# Antibody Fv mutants against a TfoX N-terminal domain-containing protein

The target is a TfoX N-terminal domain-containing protein from Pseudomonadota.

Target sequence: MAYDEELSDRLQVELEGIMGISEKRMMGGLCFFLDGNMLAGAHRIKSEEPRFMFRVGKDNEAEALGREGAEIVELGGRRMGGLVFVAAEVCDQVALREWISLSMSFVAGLPAKELKG

Starting Fv, numbered sequentially along each chain: VH: EVQLVQSGAEVKKPGSSVKVSCKASGGIFNRFEISWVRQAPGQGLEWMGGIFVFNGLTNYAQKFQGRVTITADESTSTAYMELSSLRSEDTAVYYCARRPYGPGSSTVSWGQGTLVTVSS VL: NFMLTQPHSVSESPGKTVTISCTRSSGSLGRERVYWYQQRPGSAPTTVIYRGDQRPSGVPDRFSGSIDSSSNSASLTISGLKTEDEADYYCQSRDVATLGYVFGGGTKLTVL

Predicted starting complex, target first:
Amino acid sequence: MAYDEELSDRLQVELEGIMGISEKRMMGGLCFFLDGNMLAGAHRIKSEEPRFMFRVGKDNEAEALGREGAEIVELGGRRMGGLVFVAAEVCDQVALREWISLSMSFVAGLPAKELKG
Amino acid sequence: EVQLVQSGAEVKKPGSSVKVSCKASGGIFNRFEISWVRQAPGQGLEWMGGIFVFNGLTNYAQKFQGRVTITADESTSTAYMELSSLRSEDTAVYYCARRPYGPGSSTVSWGQGTLVTVSS
Amino acid sequence: NFMLTQPHSVSESPGKTVTISCTRSSGSLGRERVYWYQQRPGSAPTTVIYRGDQRPSGVPDRFSGSIDSSSNSASLTISGLKTEDEADYYCQSRDVATLGYVFGGGTKLTVL
């Protein structure tokens, strides 16, 4: 998994100006964090298909997976609860704002934590 | 703790508009999700709409779509709700509310309410 | 959209325990999405439970919340009832699909 510069730039534009946003390479991609908690990321999985990743939380998984282009994150055959990939080709600016807002509504409520190297 | 202070009571004529303010103190305003909720005399709580401050994304209850506009001004830490084409049945107490966020924030905050009376 | 159904009223004696239910009509009710509010006459609502089972600072531990996935419902339980608990109680849940919110119809608690 590798990050995609175009998708990461789209996320950065939407997150610009929010206090507490940081970036880190994790899970084979580029992830954005709010107060040390993973929020969203820009990834490629197995192929050339770029995808966004959003942390929506386990309780929001079922409804998130009902949105167009969403699927559960699986890494090495292990399901990653509360994380969804969203296909870039169906995630226009309106959809992207909605996905970030869903992720923010969950992640902003989490206790802050330090990022570990 | 986040505190929400609303503008004062208003008396309006049918067909006019009202704009209620909700000033936040404490917390990080551009992380707030602000909801507007009303309560007609003797009735339950009714969600009208809300805004995510950081990106301006609004959502409105279908009943109010086309009549309600919710905005936020980061420079003053103030959210606004404007309801147009007022009718007598819009007489209610209007509340703003904010969900908890981040470390140390365990309190869901409600404003004190703003009575809007629509009468001729 | 979905509805949240609460009993219209409940009553119980001081010192006893009451449970107020909140049932979601369609789609799953998640813990992260459930809030409970208390409203005394003439006052703004105050939060007594957030995220299904968490108490804000200052709310007595005799207030508790729970989620039952099998019945798709949330419950507010108030033990050791006191006369000051007499109020209207509302549940609220987030509609994840629209990022909106839905309130239950409210429950009037009478302490006899």

All structures and binding effects here are computed, and none has been tested by experiment.

## The heavy-chain and light-chain loops across the site

By the model's reckoning, the mutant with heavy-chain Phe52Lys and light-chain Arg94Ser is a weaker binder than the starting design. Phe52 lies against target Ser101 and Ser105 on a helix, and Arg94 just reaches the same Ser105. The mutant cannot be placed reliably, so its contacts are unknown. A flexible, charged lysine may cover the helix less well than a flat ring, though either replacement could be responsible.

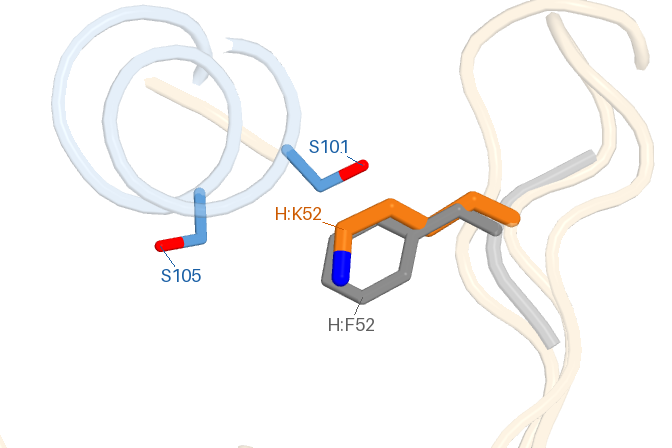
Heavy-chain Phe52Lys is overlaid on the earlier pose, with the old side chain gray, the new one orange, and target Ser101 and Ser105 blue. The close-ups each come from a single predicted structure, whose polar contacts are dashed; a bond that most other predictions lack is treated as absent in the text.

After heavy-chain Arg31Val and light-chain Arg31Tyr, predicted affinity is lower than the starting design's. The heavy-chain arginine forms a salt bridge with target Asp35, hydrogen-bonds to the Met19 backbone and rests on Leu34. The light-chain arginine bonds to target Asp59 through its own backbone. No dependable pose emerges. Valine cannot make the heavy-chain arginine's polar contacts, but this mutant alone does not separate the replacements.

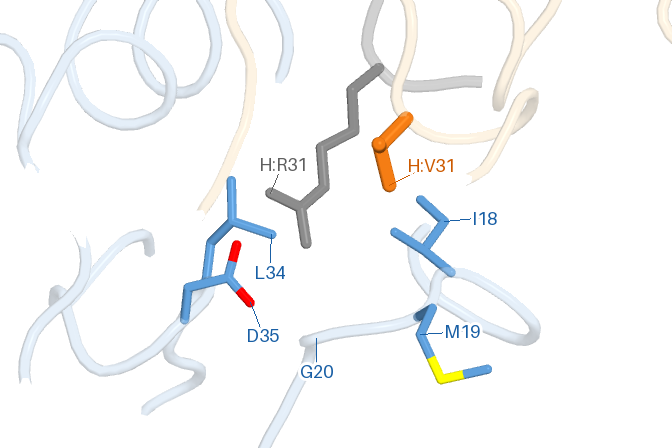
Heavy-chain Arg31Val is shown near target Met19, Leu34 and Asp35.

With heavy-chain Glu33Asp and light-chain Gly30Thr and Arg33Thr, computed affinity decreases. Glu33 only brushes target Ser105, as Gly30 does target Asp59, while Arg33 hydrogen-bonds to the Asp59 backbone. Threonine may be too short to keep that bond, but the mutant's pose is uncertain and the cause stays open.

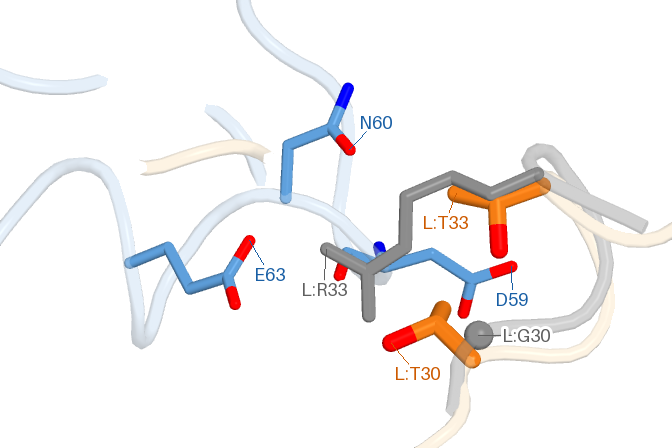
Light-chain Arg33Thr and Gly30Thr are overlaid on the earlier pose beside target Asp59, Asn60 and Glu63.

The model rates the mutant with heavy-chain Arg31Leu and Leu57Tyr and light-chain Leu99Arg a weaker binder than the starting design, which remains the best design so far. Leu57 originally touches target Glu98, and Leu99 meets target Leu102. The new contacts cannot be established. Plausible costs are losing the salt bridge to target Asp35 and putting a charge into a leucine-to-leucine contact.

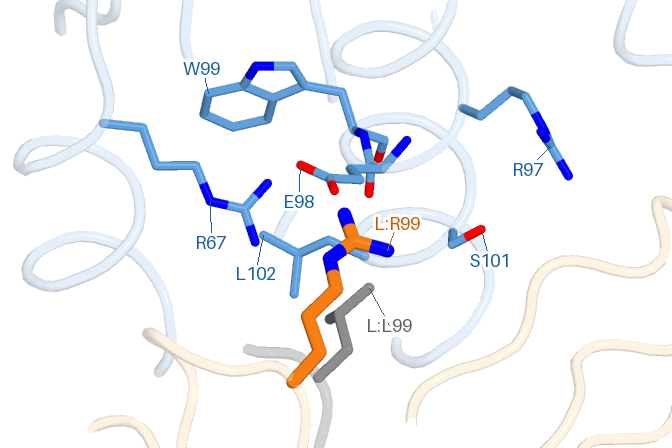
Light-chain Leu99Arg is overlaid on the earlier pose near target Glu98, Ser101 and Leu102.

## CDR-L1 at target Asp59 and Asn60

After light-chain Arg31Tyr alone, predicted affinity is much higher, and this mutant becomes the best design so far. Both residues bond to target Asp59 through their backbone, so the contact at this position does not explain the gain. The result does suggest that heavy-chain Arg31Val caused the loss when the two were paired.

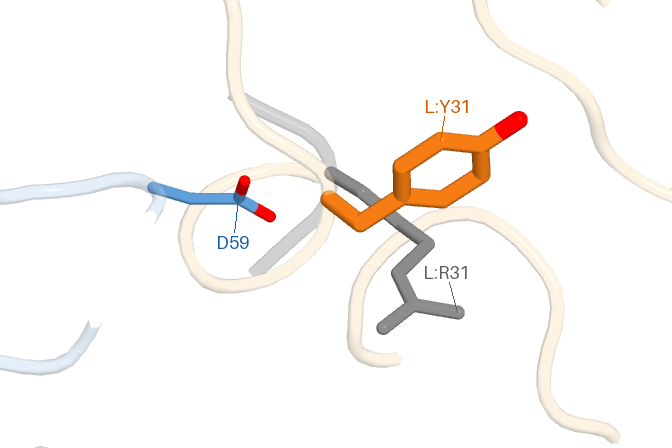
Light-chain Arg31Tyr is shown beside target Asp59.

With light-chain Tyr31Ser and Arg33Gln, computed affinity increases again, and both replacements are carried forward. Ser31 keeps the backbone bond to target Asp59 and adds a bond from its hydroxyl, although that addition does not persist in later models. Arg33, which at this stage bonds to target Asn60 and the Asp59 backbone, gives way to a glutamine that keeps only the Asn60 bond. Neutral polar side chains appear to suit this patch, but neither replacement can be credited alone.

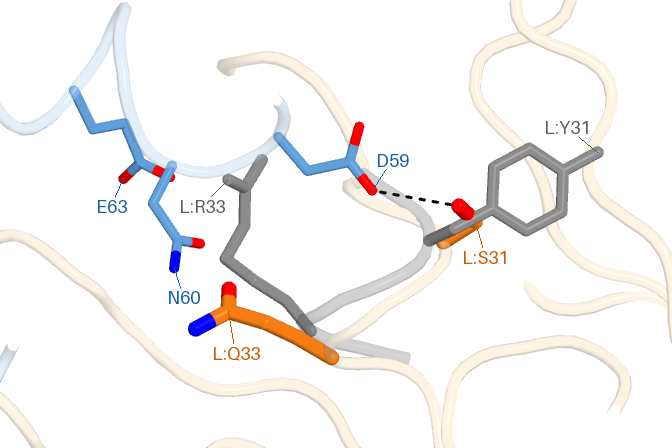
Light-chain Tyr31Ser and Arg33Gln are shown with target Asp59, Asn60 and Glu63.

## CDR-H2 and CDR-L3 on the target helices

By the model's reckoning, the heavy-chain Leu57His mutant binds more weakly than the best design so far. Leucine contacts only target Glu98, whereas histidine also reaches Arg97 and Ser101 and hydrogen-bonds to the latter. Heavy-chain Asn55 gains packing against target Arg97, and light-chain Leu99 against target Ser101. These contacts do not explain the loss, and they show that a busier interface need not rank higher.

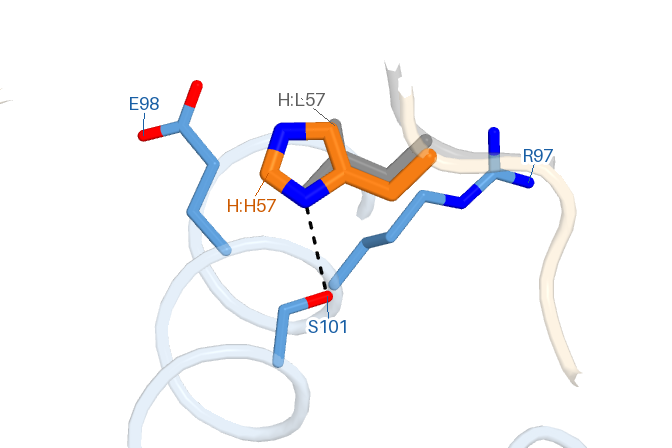
Heavy-chain Leu57His is shown with target Arg97, Glu98 and Ser101.

After heavy-chain Asn55Leu and Pro100Ile and light-chain Val96Asp, expected affinity is far lower. Asn55 hydrogen-bonds to target Ser101 and, through its backbone, to Arg97. Pro100 grazes target Ala108 and Gly109, and Val96 nestles against target Asn60, Glu63 and Leu102. The mutant has no trustworthy pose. Leucine cannot offer a side-chain hydrogen bond, losing proline may loosen CDR-H3, and aspartate would bring a like charge toward Glu63; any of these could contribute.

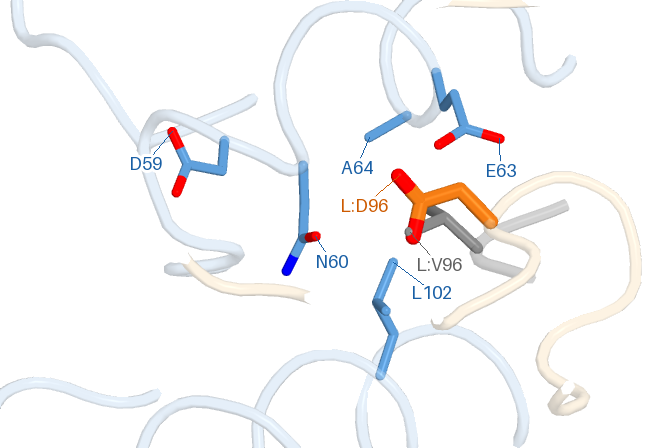
Light-chain Val96Asp is overlaid on the earlier pose among target Asn60, Glu63 and Leu102.

## CDR-H1 and CDR-H3 around target Asp35 and Ala108

With heavy-chain Arg31Asn, Gly102Ser and Ser106Asn, modelled affinity increases, making this mutant the best design so far. Asn31 keeps the bond to the target Met19 backbone and lies against that residue, but gives up arginine's contacts with Ile18, Leu34 and Asp35. Ser102 retains glycine's backbone bond to target Ala108, adds packing against Leu34 and Ala108, and hydrogen-bonds to Asp35. Asn106 skims target Gly109 to Pro111, where serine had no lasting contact, and heavy-chain Pro103 loses touch with target Ala112.

Ser102 seems to take over partners that Arg31 releases. That may be why losing the arginine is tolerated here, unlike in the mutants with valine or leucine, though no replacement in this set is tested alone.

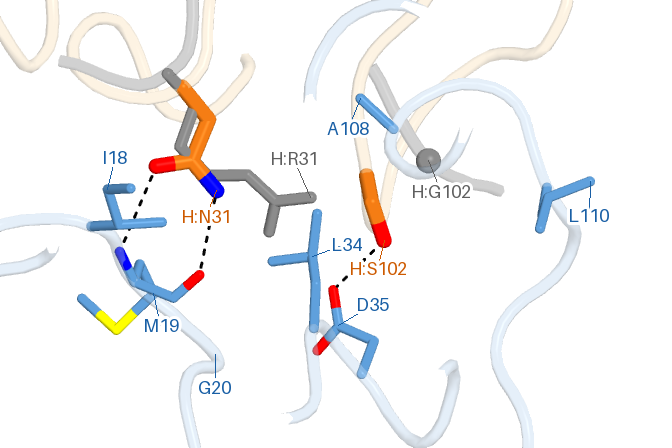
Heavy-chain Arg31Asn and Gly102Ser are shown with target Met19, Leu34, Asp35 and Ala108.

The model rates the heavy-chain Glu33Tyr mutant a much weaker binder than the best design so far. Glu33 has only a glancing contact with target Ser105, too little to explain the drop, and the mutant cannot be positioned with confidence. The bulky ring may disturb neighbouring antibody loops.

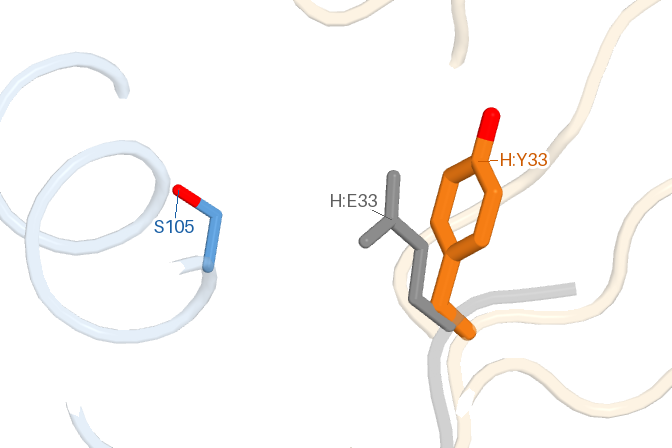
Heavy-chain Glu33Tyr is shown near target Ser105.

After heavy-chain Ser102Met, predicted affinity is far lower. Serine fits against target Leu34 and Ala108 while bonding to Asp35. No reliable pose is found for methionine, which lacks the hydroxyl and is probably too long for a site that accepts glycine and serine.

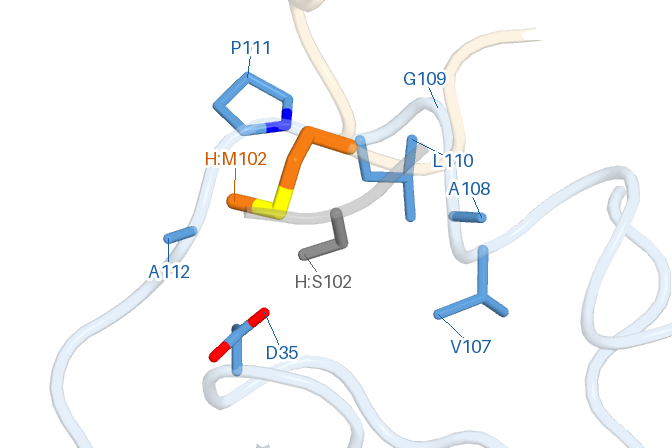
Heavy-chain Ser102Met is overlaid on the earlier pose near target Asp35, Ala108 and Leu110.

With heavy-chain Tyr101Ile and light-chain Ser31Arg, computed affinity decreases sharply. Tyr101 lightly touches target Ala108, whereas Ile101 settles against target Met104. Light-chain Arg31 keeps the backbone bond to target Asp59. Heavy-chain Pro103 gains target Leu34 and Ala112, and light-chain Arg51 gains target Gly109. However, heavy-chain Ser102 loses target Leu34 and Asp35, and heavy-chain Phe52 loses target Ser105. These losses may matter, as may the return of an arginine that was disfavored earlier.

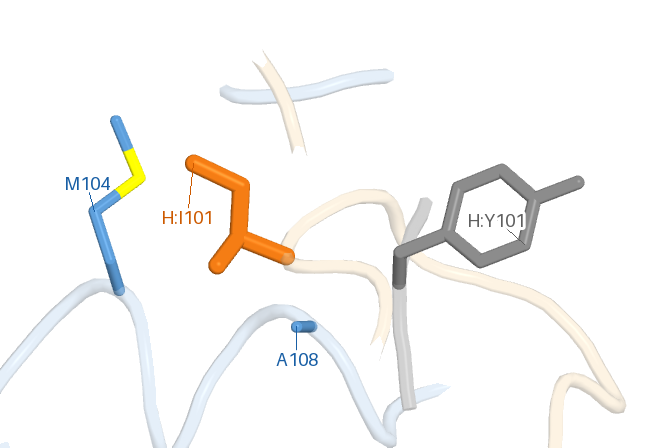
Heavy-chain Tyr101Ile is shown with target Met104 and Ala108.

## CDR-H2 and CDR-L3 near target Arg97 and Ser105

By the model's reckoning, the heavy-chain Gly56Trp mutant binds far more weakly than the best design so far. Either residue makes only marginal contact with target Arg97. Heavy-chain Phe54 gains target Ser101, and heavy-chain Tyr101 gains target Met104 and Ser105. Yet heavy-chain Phe52 again parts from Ser105, and heavy-chain Ser102 from target Leu34 and Asp35. Replacing a flexible glycine may reshape CDR-H2 and shift how the whole heavy chain sits.

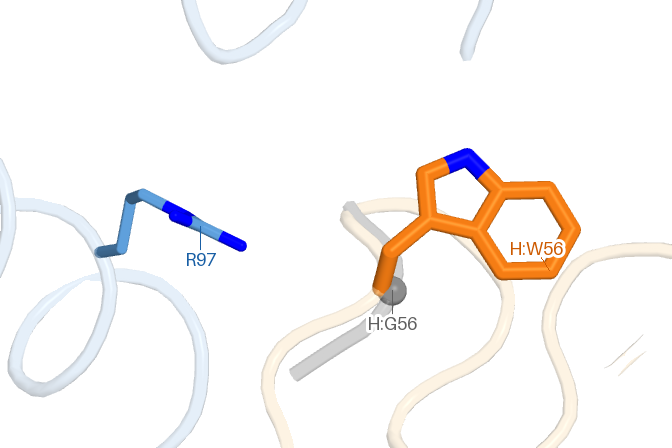
Heavy-chain Gly56Trp is shown beside target Arg97.

After light-chain Arg94Phe, expected affinity is lower. In the best design so far, Arg94 rests against target Ser105, while phenylalanine makes no consistent target contact. The rigid ring probably cannot follow the path of arginine's long, flexible side chain.

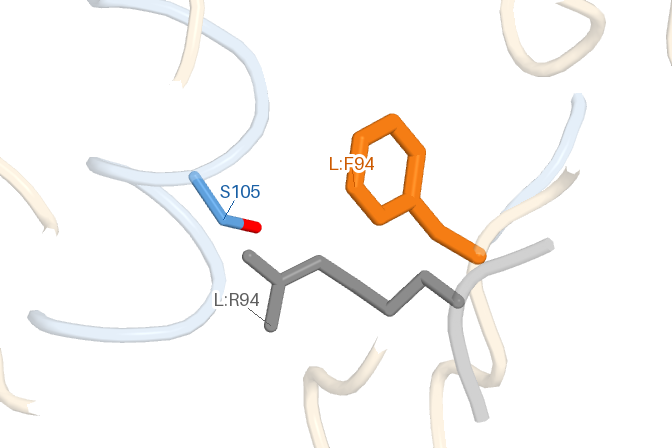
Light-chain Arg94Phe is shown near target Ser105.

## The whole interface

The best design overall differs from the start by heavy-chain Arg31Asn, Gly102Ser and Ser106Asn and light-chain Arg31Ser and Arg33Gln. It is predicted to bind far better than the starting design, and its interface is modelled with confidence.

Final Fv: VH: EVQLVQSGAEVKKPGSSVKVSCKASGGIFNNFEISWVRQAPGQGLEWMGGIFVFNGLTNYAQKFQGRVTITADESTSTAYMELSSLRSEDTAVYYCARRPYSPGSNTVSWGQGTLVTVSS VL: NFMLTQPHSVSESPGKTVTISCTRSSGSLGSEQVYWYQQRPGSAPTTVIYRGDQRPSGVPDRFSGSIDSSSNSASLTISGLKTEDEADYYCQSRDVATLGYVFGGGTKLTVL

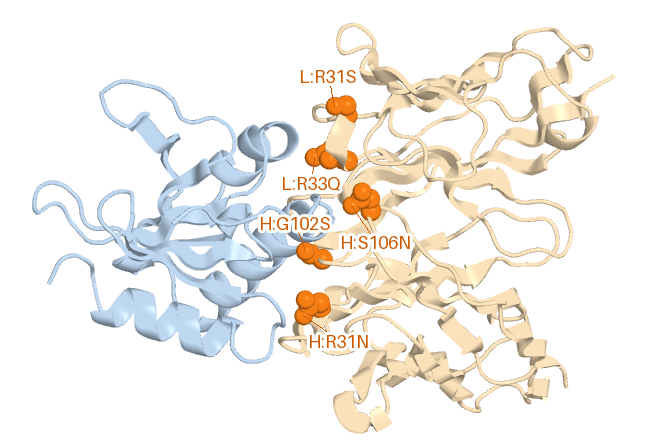
The final complex is shown with the target pale blue, the Fv pale orange, and side chains that differ from the start as orange spheres.

Along the target helix from Arg97 to Gly109, the predictions favor keeping aromatic heavy-chain Phe52 and Phe54, hydrogen-bonding Asn55 and aliphatic Leu57. From the light chain, they favor hydrophobic Val96 and Leu99 around target Leu102, and the long Arg94 at target Ser105.

At target Leu34, Asp35 and Ala108, the favored combination has a small hydroxyl side chain at heavy-chain 102, while heavy-chain Asn30 and Asn31 bond to the target backbone at Gly17 and Met19. Near target Asp59 and Asn60, it has neutral, polar light-chain Ser31 and Gln33, with light-chain Arg24 pairing with target Glu63.

The predictions argue against arginine at light-chain 31, phenylalanine at light-chain 94, histidine at heavy-chain 57, and bulky side chains at heavy-chain 33, 56 and 102. Charges at light-chain 96 and 99 also look unfavorable, although that evidence comes only from combined replacements.